# Reading an antibody interface against a DUF3243 protein

The starting design is an antibody Fv that lies across a mostly helical face of a DUF3243 domain-containing protein from Desulfuribacillus. Every structure and binding effect described here comes from computation, not experiment.

Target sequence: MSVLDNFDEWKGYLAKRISQAESMGMSQDSIALAATKVGDFLAESVEPQNREEQLLKEMWVNSNEQEQQAIANALVKMLDNNR

Starting design: VH: QVQLQESGPGLVKPSETLSLTCTVSGGSISSGVGYSGWIRQPPGKGLEWIGSIHHTGSANYNPSLKSRVTISVDTSKNQFSLKMNSMTAADTAVYYCARLDLYFTKGGGRLVIEIRLYWGQGTLVTVSS VL: QSALTQPPSVSGAPGQRVAISCTGSSAIISDDNHAHWYQQLPRTAPKLLIYGSDTRPSGVPDRFSGSQSGTSASLVITGLQPEDEADYFCQSRDKSLKSQVFGTGTKVTVL

In silico complex, binder last:
């Protein structure tokens, strides 16, 4: 099983949830905050299933709050570009 | 468990200002990433969205009501409020507060994101002399 | 008038299938702007039934399903039961106005 298949599934799930939250009226500010909560949850509660998740977790736990927000913002932009 | 309760007057005179408060228990409005809002329903009619607010102060309003509505948040009391100016008989309705939030859980070792929406029981506001 | 139109009523016998349509403009229902569904039982607050066109919250039976195509969304109830007698509302965002719009509402009657 390729790493790209697992990463594409993960991207698809997150993109769908972001789209659903936006359509329920959550603003960009709320989506940005939700992205940091996802990062915190992944770092604390989920064992990485692939190399991409492991990299994101390692970056996250070694970053301060401002850097974490930047990582989250970049992730959201990446997911928007794949729509 | 998150619960919402509306409070405020049940009777308002024409041209006066309605002031309602929603108290949230079982969860913090400032620690969530969601939105707090108000919806109304005239007796026997459909639902009308009034507006919503994030605890940081960012708000959106129904354009037809925007000129006379203000929604605000008091995080220290875990409350949010509605003020609506220039009330008329057409504003007689059940007013609901509601809260939209995201929940993160683990299912089968994977991230699960749920969207949950909580409603108050509603409070009837009658506009009459 | 509401930008989201629903039939005023539908009915079915217990065990049957009913469907409720919700139609709007492309600014309100589209591939990237999802409809949501609410159930309102008599004398109670509405309850989120379906969000994001097709997703059931925890606790909602799988006999409730949603779908969306073009500028129309649909709520389907299979195995209709007496407790399903309620008003049903769709709701979506108007992206241009940054506002939420509820549909006109549909009363489901169980015969």
């Amino acid at each position: 099983m390729s790493v790209l298949d697992n990463f594409d599934e993960w991207k698809g799930y997150l993109a769908k949830r972001i789209s659903q939250a936006e359509s329920m009226g959550m603003s960009q500010d709320s989506i940005a905050l939700a992205a940091t909560k996802v990062g915190d949850f992944l770092a604390e509660s989920v064992e990485p299933q692939n190399r991409e998740e492991q990299l994101l977790k390692e970056m996250w736990v070694n970053s301060n709050e401002q850097e974490q927000q930047a990582i989250a913002n970049a992730l959201v932009k990446m997911l928007d570009n794949n729509r | 468990q998150v619960q919402l309760q509306e409070s405020g007057p049940g009777l308002v005179k024409p041209s006066e200002t309605l002031s309602l408060t929603c108290t949230v228990s079982g969860g913090s409005i400032s620690s969530g990433v969601g939105y707090s809002g108000w919806i109304r329903q005239p007796p026997g009619k459909g639902l009308e969205w009034i507006g919503s607010i994030h605890h940081t102060g960012s708000a959106n309003y129904n354009p037809s009501l925007k000129s006379r509505v203000t929604i605000s948040v008091d995080t220290s009391k875990n409350q949010f409020s509605l003020k609506m100016n220039s009330m008329t008989a057409a504003d007689t309705a059940v007013y609901y507060c509601a809260r939209l939030d995201l929940y993160f859980t683990k299912g089968g070792g994977r991230l699960v994101i749920e969207i949950r929406l909580y409603w108050g029981q509603g409070t009837l506001v009658t506009v009459s002399s | 008038q509401s930008a989201l139109t629903q039939p005023p009523s539908v009915s079915g016998a217990p065990g049957q299938r009913v469907a409720i349509s919700c139609t709007g403009s492309s600014a309100i229902i589209s591939d990237d702007n999802h409809a949501h569904w609410y159930q309102q039982l008599p004398r109670t607050a509405p309850k989120l039934l379906i969000y994001g066109s097709d997703t059931r919250p925890s606790g909602v039976p799988d006999r409730f399903s949603g779908s969306q195509s073009g500028t129309s969304a649909s709520l389907v109830i299979t195995g209709l039961q007496p407790e399903d007698e309620a008003d049903y509302f769709c709701q979506s965002r108007d992206k241009s106005l940054k506002s939420q719009v509820f549909g006109t509402g549909t009363k489901v009657t169980v015969l």

Numbering is sequential along each chain. Binder residues carry VH or VL, and all others belong to the target. CDR-H3 stretches from Tyr13 and Arg17 across to Val38, Phe41 and Ser45. CDR-H1 covers Met26 and Leu33, while VL meets the stretch from Lys16 to Met24.

## Mutant 1

Does changing VL aspartate 54 to glycine make the binder stickier? This CDR-L2 residue forms a salt bridge with Lys16.

No, it is predicted to be about equally sticky. Glycine makes no lasting contact, but VH Lys106 gains a salt bridge with Glu44, which may compensate. The starting design remains the current lead.

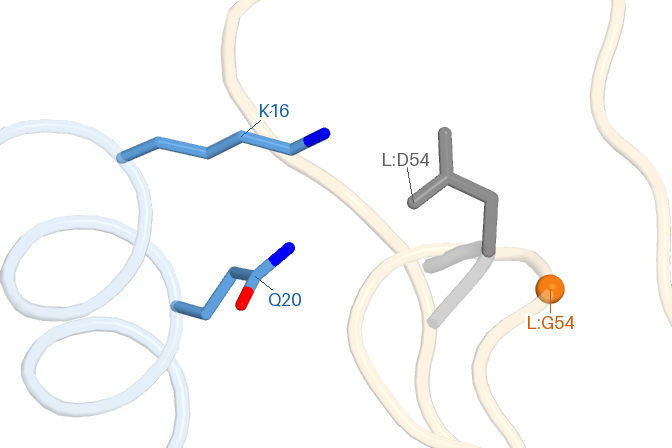
VL aspartate 54 to glycine near Lys16 and Gln20, with the old side chain gray, the new orange and target residues blue. Each close-up shows one of several predicted models, with close polar atoms joined by dashes; the text goes by what most predictions agree on, which may be fewer bonds.

## Mutant 2

Do VL tyrosine 51 to asparagine and VL serine 92 to leucine undermine the current lead? The framework tyrosine rests against Gln20 and Met24, and the serine grazes Ser23.

No, predicted binding keeps pace, and neither is kept. VL Asn51 hydrogen-bonds to Arg17, perhaps offsetting the lost packing, while the leucine stays peripheral.

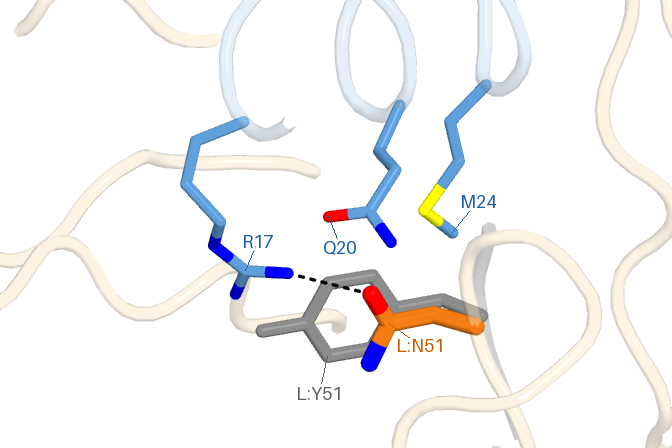
VL tyrosine 51 to asparagine, with Arg17, Gln20 and Met24.

## Mutant 3

Should we worry about VL histidine 36 to glutamine with VL threonine 55 to leucine? The histidine lies against Ser23 and Met24, hydrogen-bonding to Ser23's side chain and backbone. The threonine hydrogen-bonds to Gln20.

No, the pair seems to leave predicted binding alone, so the current lead stays. Glutamine preserves the backbone bond and Met24 contact, which may be enough. Leucine only brushes Arg17 and Gln20.

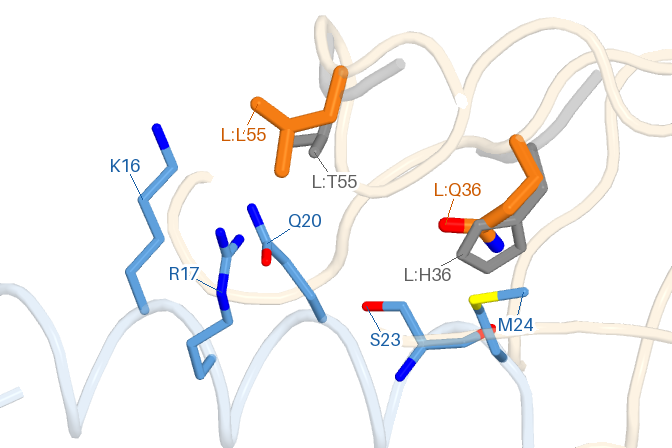
VL histidine 36 to glutamine and VL threonine 55 to leucine, with Arg17, Gln20, Ser23 and Met24.

## Mutant 4

Would VH isoleucine 113 to proline with VL aspartate 32 to serine strengthen, weaken or preserve binding? The CDR-H3 isoleucine nestles against Tyr13 and Arg17, and its backbone hydrogen-bonds to both. The aspartate skims Ser19 and Arg83.

They weaken it, by this prediction, and are dropped. Proline adds Leu14 contact but loses the Tyr13 bond, plausibly because it has no backbone NH. VH Phe104 also leaves Val38 and Phe41. The serine makes no stable contact, and its share is unknown.

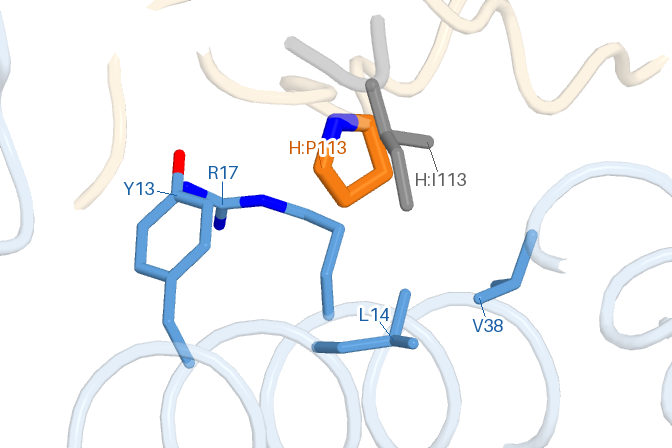
VH isoleucine 113 to proline, with Tyr13, Leu14, Arg17 and Val38.

## Mutant 5

Could VH phenylalanine 104 to methionine with VH isoleucine 113 to tryptophan give a tighter hold? In CDR-H3, the phenylalanine covers Lys37, Val38 and Phe41, and the isoleucine meets Tyr13 and Arg17.

No, the predicted hold is looser, and both are discarded. The complex cannot be modelled reliably, so lost ring packing and crowding by tryptophan are only guesses.

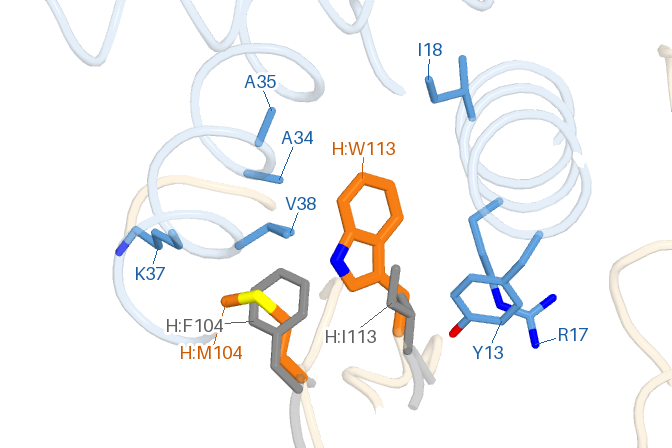
VH phenylalanine 104 to methionine and VH isoleucine 113 to tryptophan, with Tyr13, Arg17, Lys37 and Val38.

## Mutant 6

Do VH leucine 111 to phenylalanine and VH isoleucine 113 to threonine make the binder stickier? The leucine sits against Phe41 and Leu42, and the isoleucine against Tyr13 and Arg17.

No, the mutant is predicted to be less sticky and is set aside. Its placement is uncertain, leaving no contacts to explain the loss. Threonine's polar hydroxyl may suit the site poorly, but either change could be responsible.

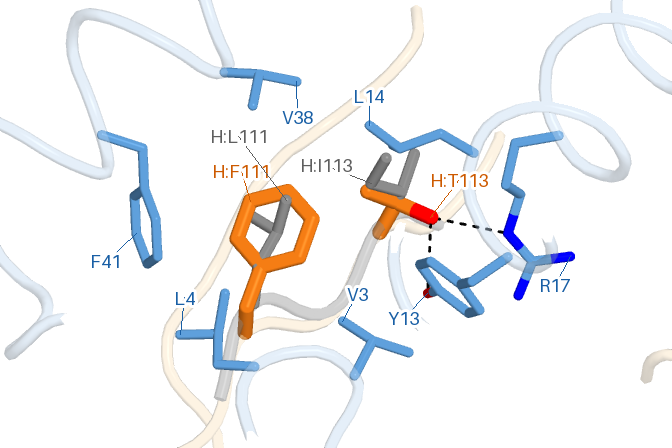
VH leucine 111 to phenylalanine and VH isoleucine 113 to threonine, with Tyr13, Arg17, Val38 and Phe41.

## Mutant 7

Do VL glycine 52 to leucine and VL glutamine 100 to tryptophan undermine the current lead? The glycine's backbone hydrogen-bonds to Gln20, and the glutamine lightly contacts Ser23, Met24 and Gly25.

Yes, they severely undermine predicted binding, and neither is kept. No trustworthy arrangement emerges. Both add bulk close to the target, so crowding is plausible.

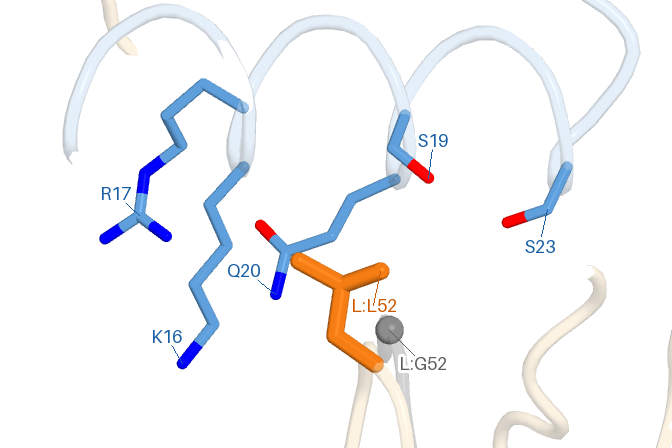
VL glycine 52 to leucine, laid onto the earlier design's pose, with Lys16, Arg17 and Gln20.

## Mutant 8

Is there cause to worry about VH isoleucine 113 to threonine with VL threonine 55 to isoleucine? The first position contacts Tyr13 and Arg17, and the second hydrogen-bonds to Gln20.

Yes, binding is predicted to worsen greatly, so the current lead stands. Again the placement is unreliable. Mutant 3 tolerated a hydrophobic residue at VL 55, so suspicion falls on VH 113, although that change is never tested alone.

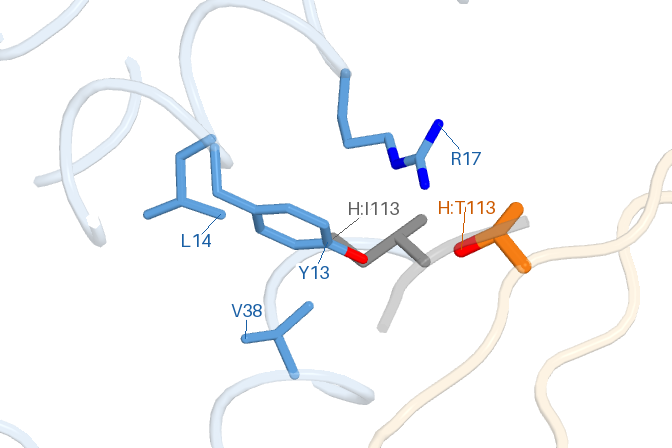
VH isoleucine 113 to threonine, with Tyr13, Leu14 and Arg17.

## Mutant 9

What is the best estimate for VH isoleucine 115 to phenylalanine with VL histidine 34 to phenylalanine? The isoleucine touches Gln20, Ala21 and Met24. The CDR-L1 histidine lies along Ser19, Gln20 and Ser23, hydrogen-bonding to Ser19.

They strengthen binding, by this computed estimate, and the mutant becomes the current lead. VH Phe115 keeps the old contacts and reaches Arg17, while VL Phe34 spans Lys16, Ser19 and Gln20. Broader nonpolar coverage of the helix may outweigh the lost hydrogen bonds, including VL Thr55's to Gln20. Neither ring can be credited alone.

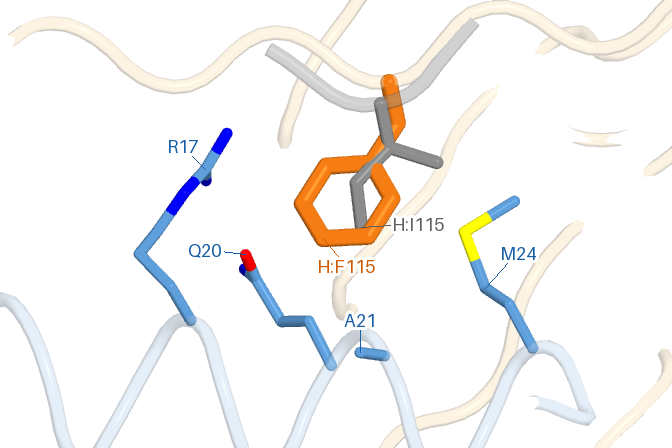
VH isoleucine 115 to phenylalanine, with Arg17, Gln20, Ala21 and Met24.

## Mutant 10

Could VH lysine 106 to arginine tighten the hold? This CDR-H3 lysine hydrogen-bonds to Ser45's backbone and leans on Ser45 and Val46.

No, the predicted hold is far looser, and lysine stays. Arginine loses the bond and merely skirts Val46, Glu47 and Gln49. The charge is unchanged, so its broader tip probably fits this helix end poorly.

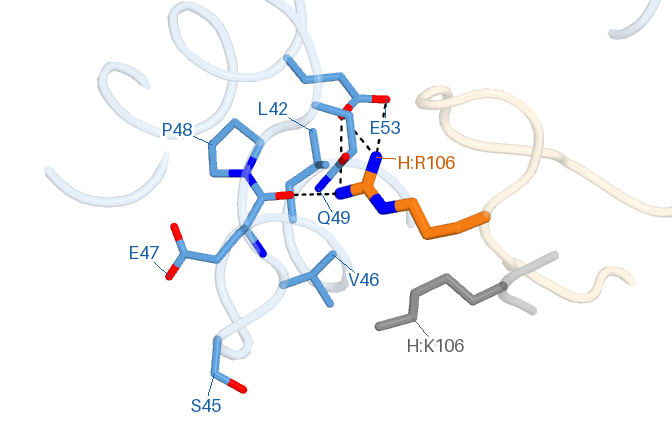
VH lysine 106 to arginine, with Ser45, Val46, Glu47 and Gln49.

## Mutant 11

Does VL threonine 55 to aspartate make the binder stickier? In the current lead, this CDR-L2 threonine has no persistent target contact.

Yes, it is predicted to be stickier, and this becomes the current lead. Aspartate forms salt bridges with Lys16 and Arg17 and hydrogen-bonds to Gln20. Its negative charge likely complements this positive patch as threonine, leucine and isoleucine cannot.

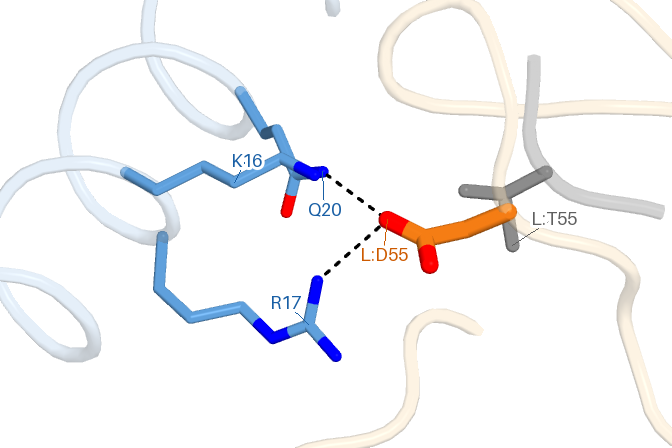
VL threonine 55 to aspartate, with Lys16, Arg17 and Gln20.

## Mutant 12

Do VH phenylalanine 104 to tyrosine and VL arginine 93 to tryptophan undermine the current lead? The phenylalanine covers Lys37, Val38 and Phe41. The CDR-L3 arginine rests on Ser23, and their backbones share a hydrogen bond.

No, they are predicted to build on it, and both join the current lead. Tyrosine retains all three contacts, while tryptophan lies over Ser23 and Gly25. A flat ring may suit the surface exposed beside glycine, though the two contributions cannot be separated.

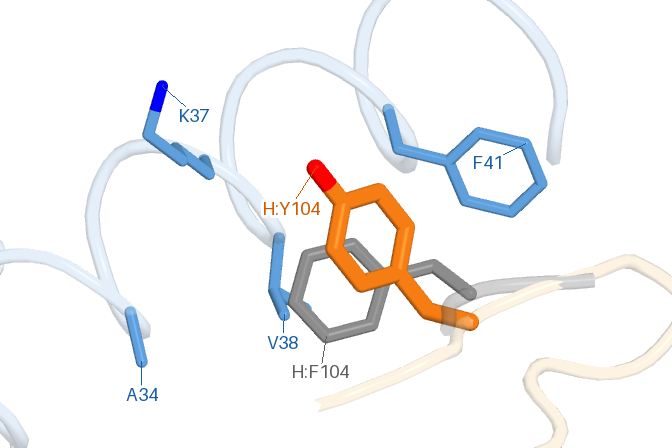
VH phenylalanine 104 to tyrosine, with Ala34, Lys37, Val38 and Phe41.

## Mutant 13

Might VH valine 33 to serine with VH phenylalanine 115 to valine wreck binding? The CDR-H1 valine contacts Leu33, Ala34 and Lys37, and the phenylalanine covers Gln20, Ala21 and Met24.

Yes, predicted binding falls sharply, and both are rejected. Serine only grazes Met26 and Ser30, and VH Val115 retains just Met24. The smaller side chains probably leave both patches underfilled.

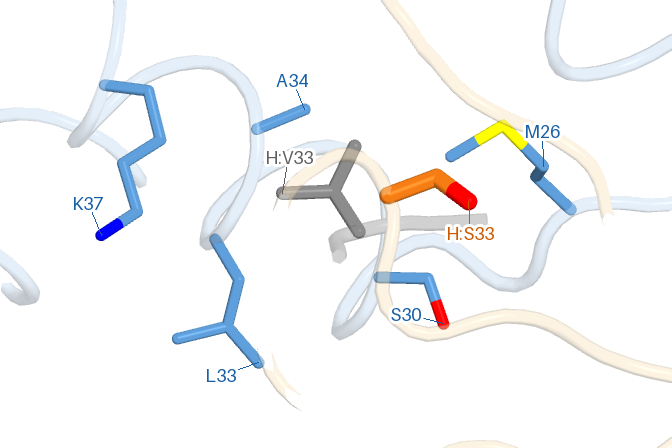
VH valine 33 to serine, with Met26, Ser30, Leu33, Ala34 and Lys37.

## Mutant 14

Would VH glycine 34 to alanine with VH leucine 111 to arginine strengthen, weaken or preserve binding? The glycine has no regular target contact, while the leucine sits against Val38, Phe41 and Leu42.

They weaken it greatly, by this prediction, and are dropped. Arginine makes only glancing contact with Phe41, Ser45 and Val46, suggesting that charge is unwelcome on the hydrophobic patch. Alanine stays off the target but could distort CDR-H1.

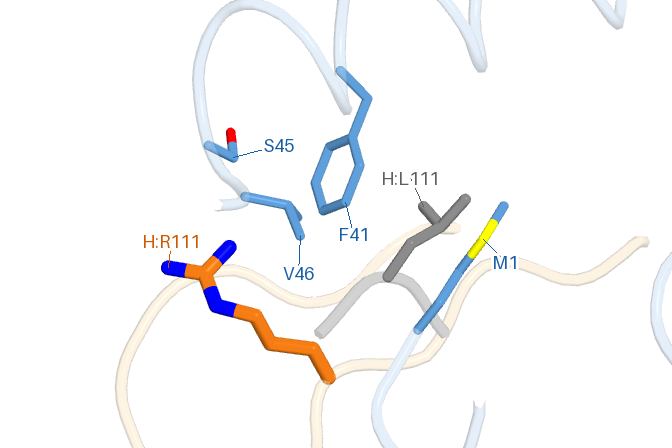
VH leucine 111 to arginine, with the old binder laid onto the new pose, near Phe41, Ser45 and Val46.

## Mutant 15

Could VH threonine 105 to serine give a tighter hold? This CDR-H3 threonine just brushes Phe41.

No, the predicted hold stays similar, and threonine remains. Serine brushes Phe41 too, so the missing methyl apparently contributes little.

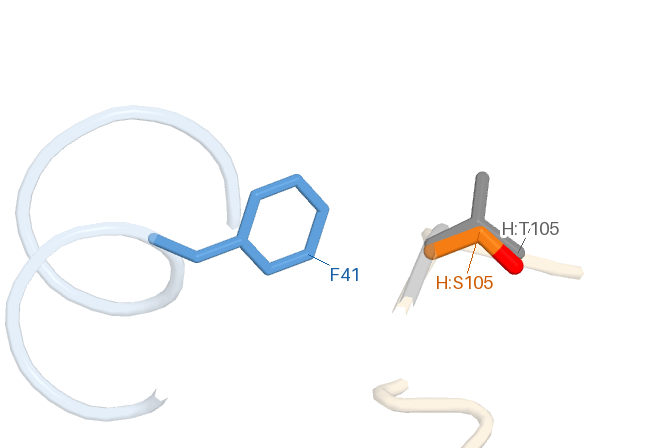
VH threonine 105 to serine, with Phe41.

## Mutant 16

Does VL serine 53 to asparagine make the binder stickier? This CDR-L2 serine has no sustained target contact.

No, it is predicted to be about equally sticky and is not kept. Asparagine also stays off the target, which probably explains the tolerance despite some reshuffling around Ser23.

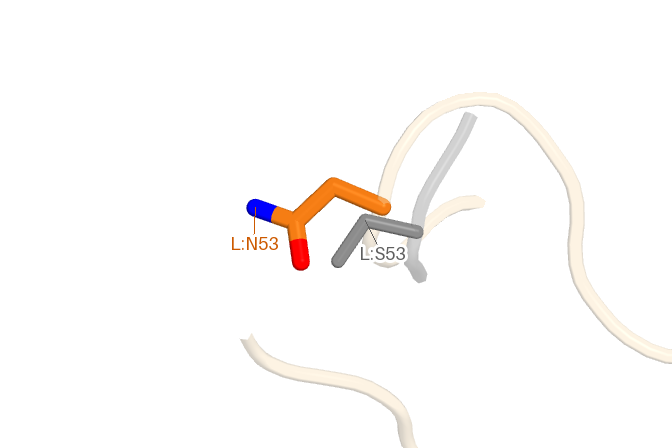
VL serine 53 to asparagine, with no target residue close enough to draw.

## What this target wants

The best design is mutant 12, with a confidently modelled interface and far better predicted binding than the start. It carries VH Tyr104 and Phe115, and VL Phe34, Asp55 and Trp93.

Final design: VH: QVQLQESGPGLVKPSETLSLTCTVSGGSISSGVGYSGWIRQPPGKGLEWIGSIHHTGSANYNPSLKSRVTISVDTSKNQFSLKMNSMTAADTAVYYCARLDLYYTKGGGRLVIEFRLYWGQGTLVTVSS VL: QSALTQPPSVSGAPGQRVAISCTGSSAIISDDNFAHWYQQLPRTAPKLLIYGSDDRPSGVPDRFSGSQSGTSASLVITGLQPEDEADYFCQSWDKSLKSQVFGTGTKVTVL

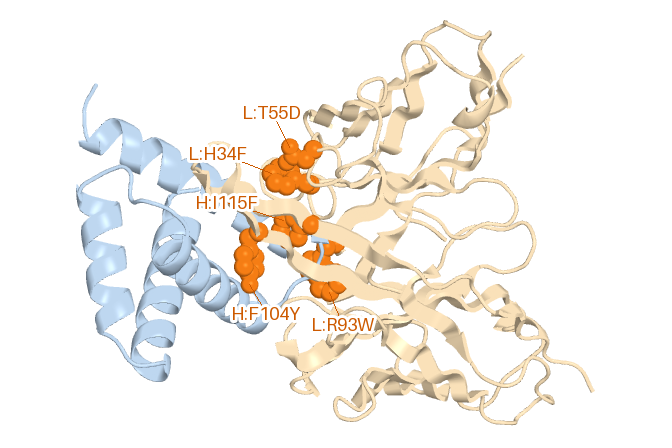
The final complex, with the target pale blue, the binder pale orange and side chains that differ from the start as orange spheres.

The predictions favor a nonpolar VH surface: valine at 33 against Leu33 and Ala34, an aromatic ring at 104 and leucine at 111 over Val38 and Phe41, and isoleucine at 113 beside Tyr13 and Arg17. They also favor rings at VH 115, VL 34 and VL 93 along the stretch from Ser19 to Gly25. Most of these preferences rest on paired changes.

The clearest single-change evidence favors aspartate at VL 55, facing Lys16 and Arg17, and lysine over arginine at VH 106, beside Ser45's backbone. The predictions argue against shrinking the hydrophobic anchors, placing charge at VH 111, replacing VH Ile113, or adding bulk at VL 52 and VL 100 together.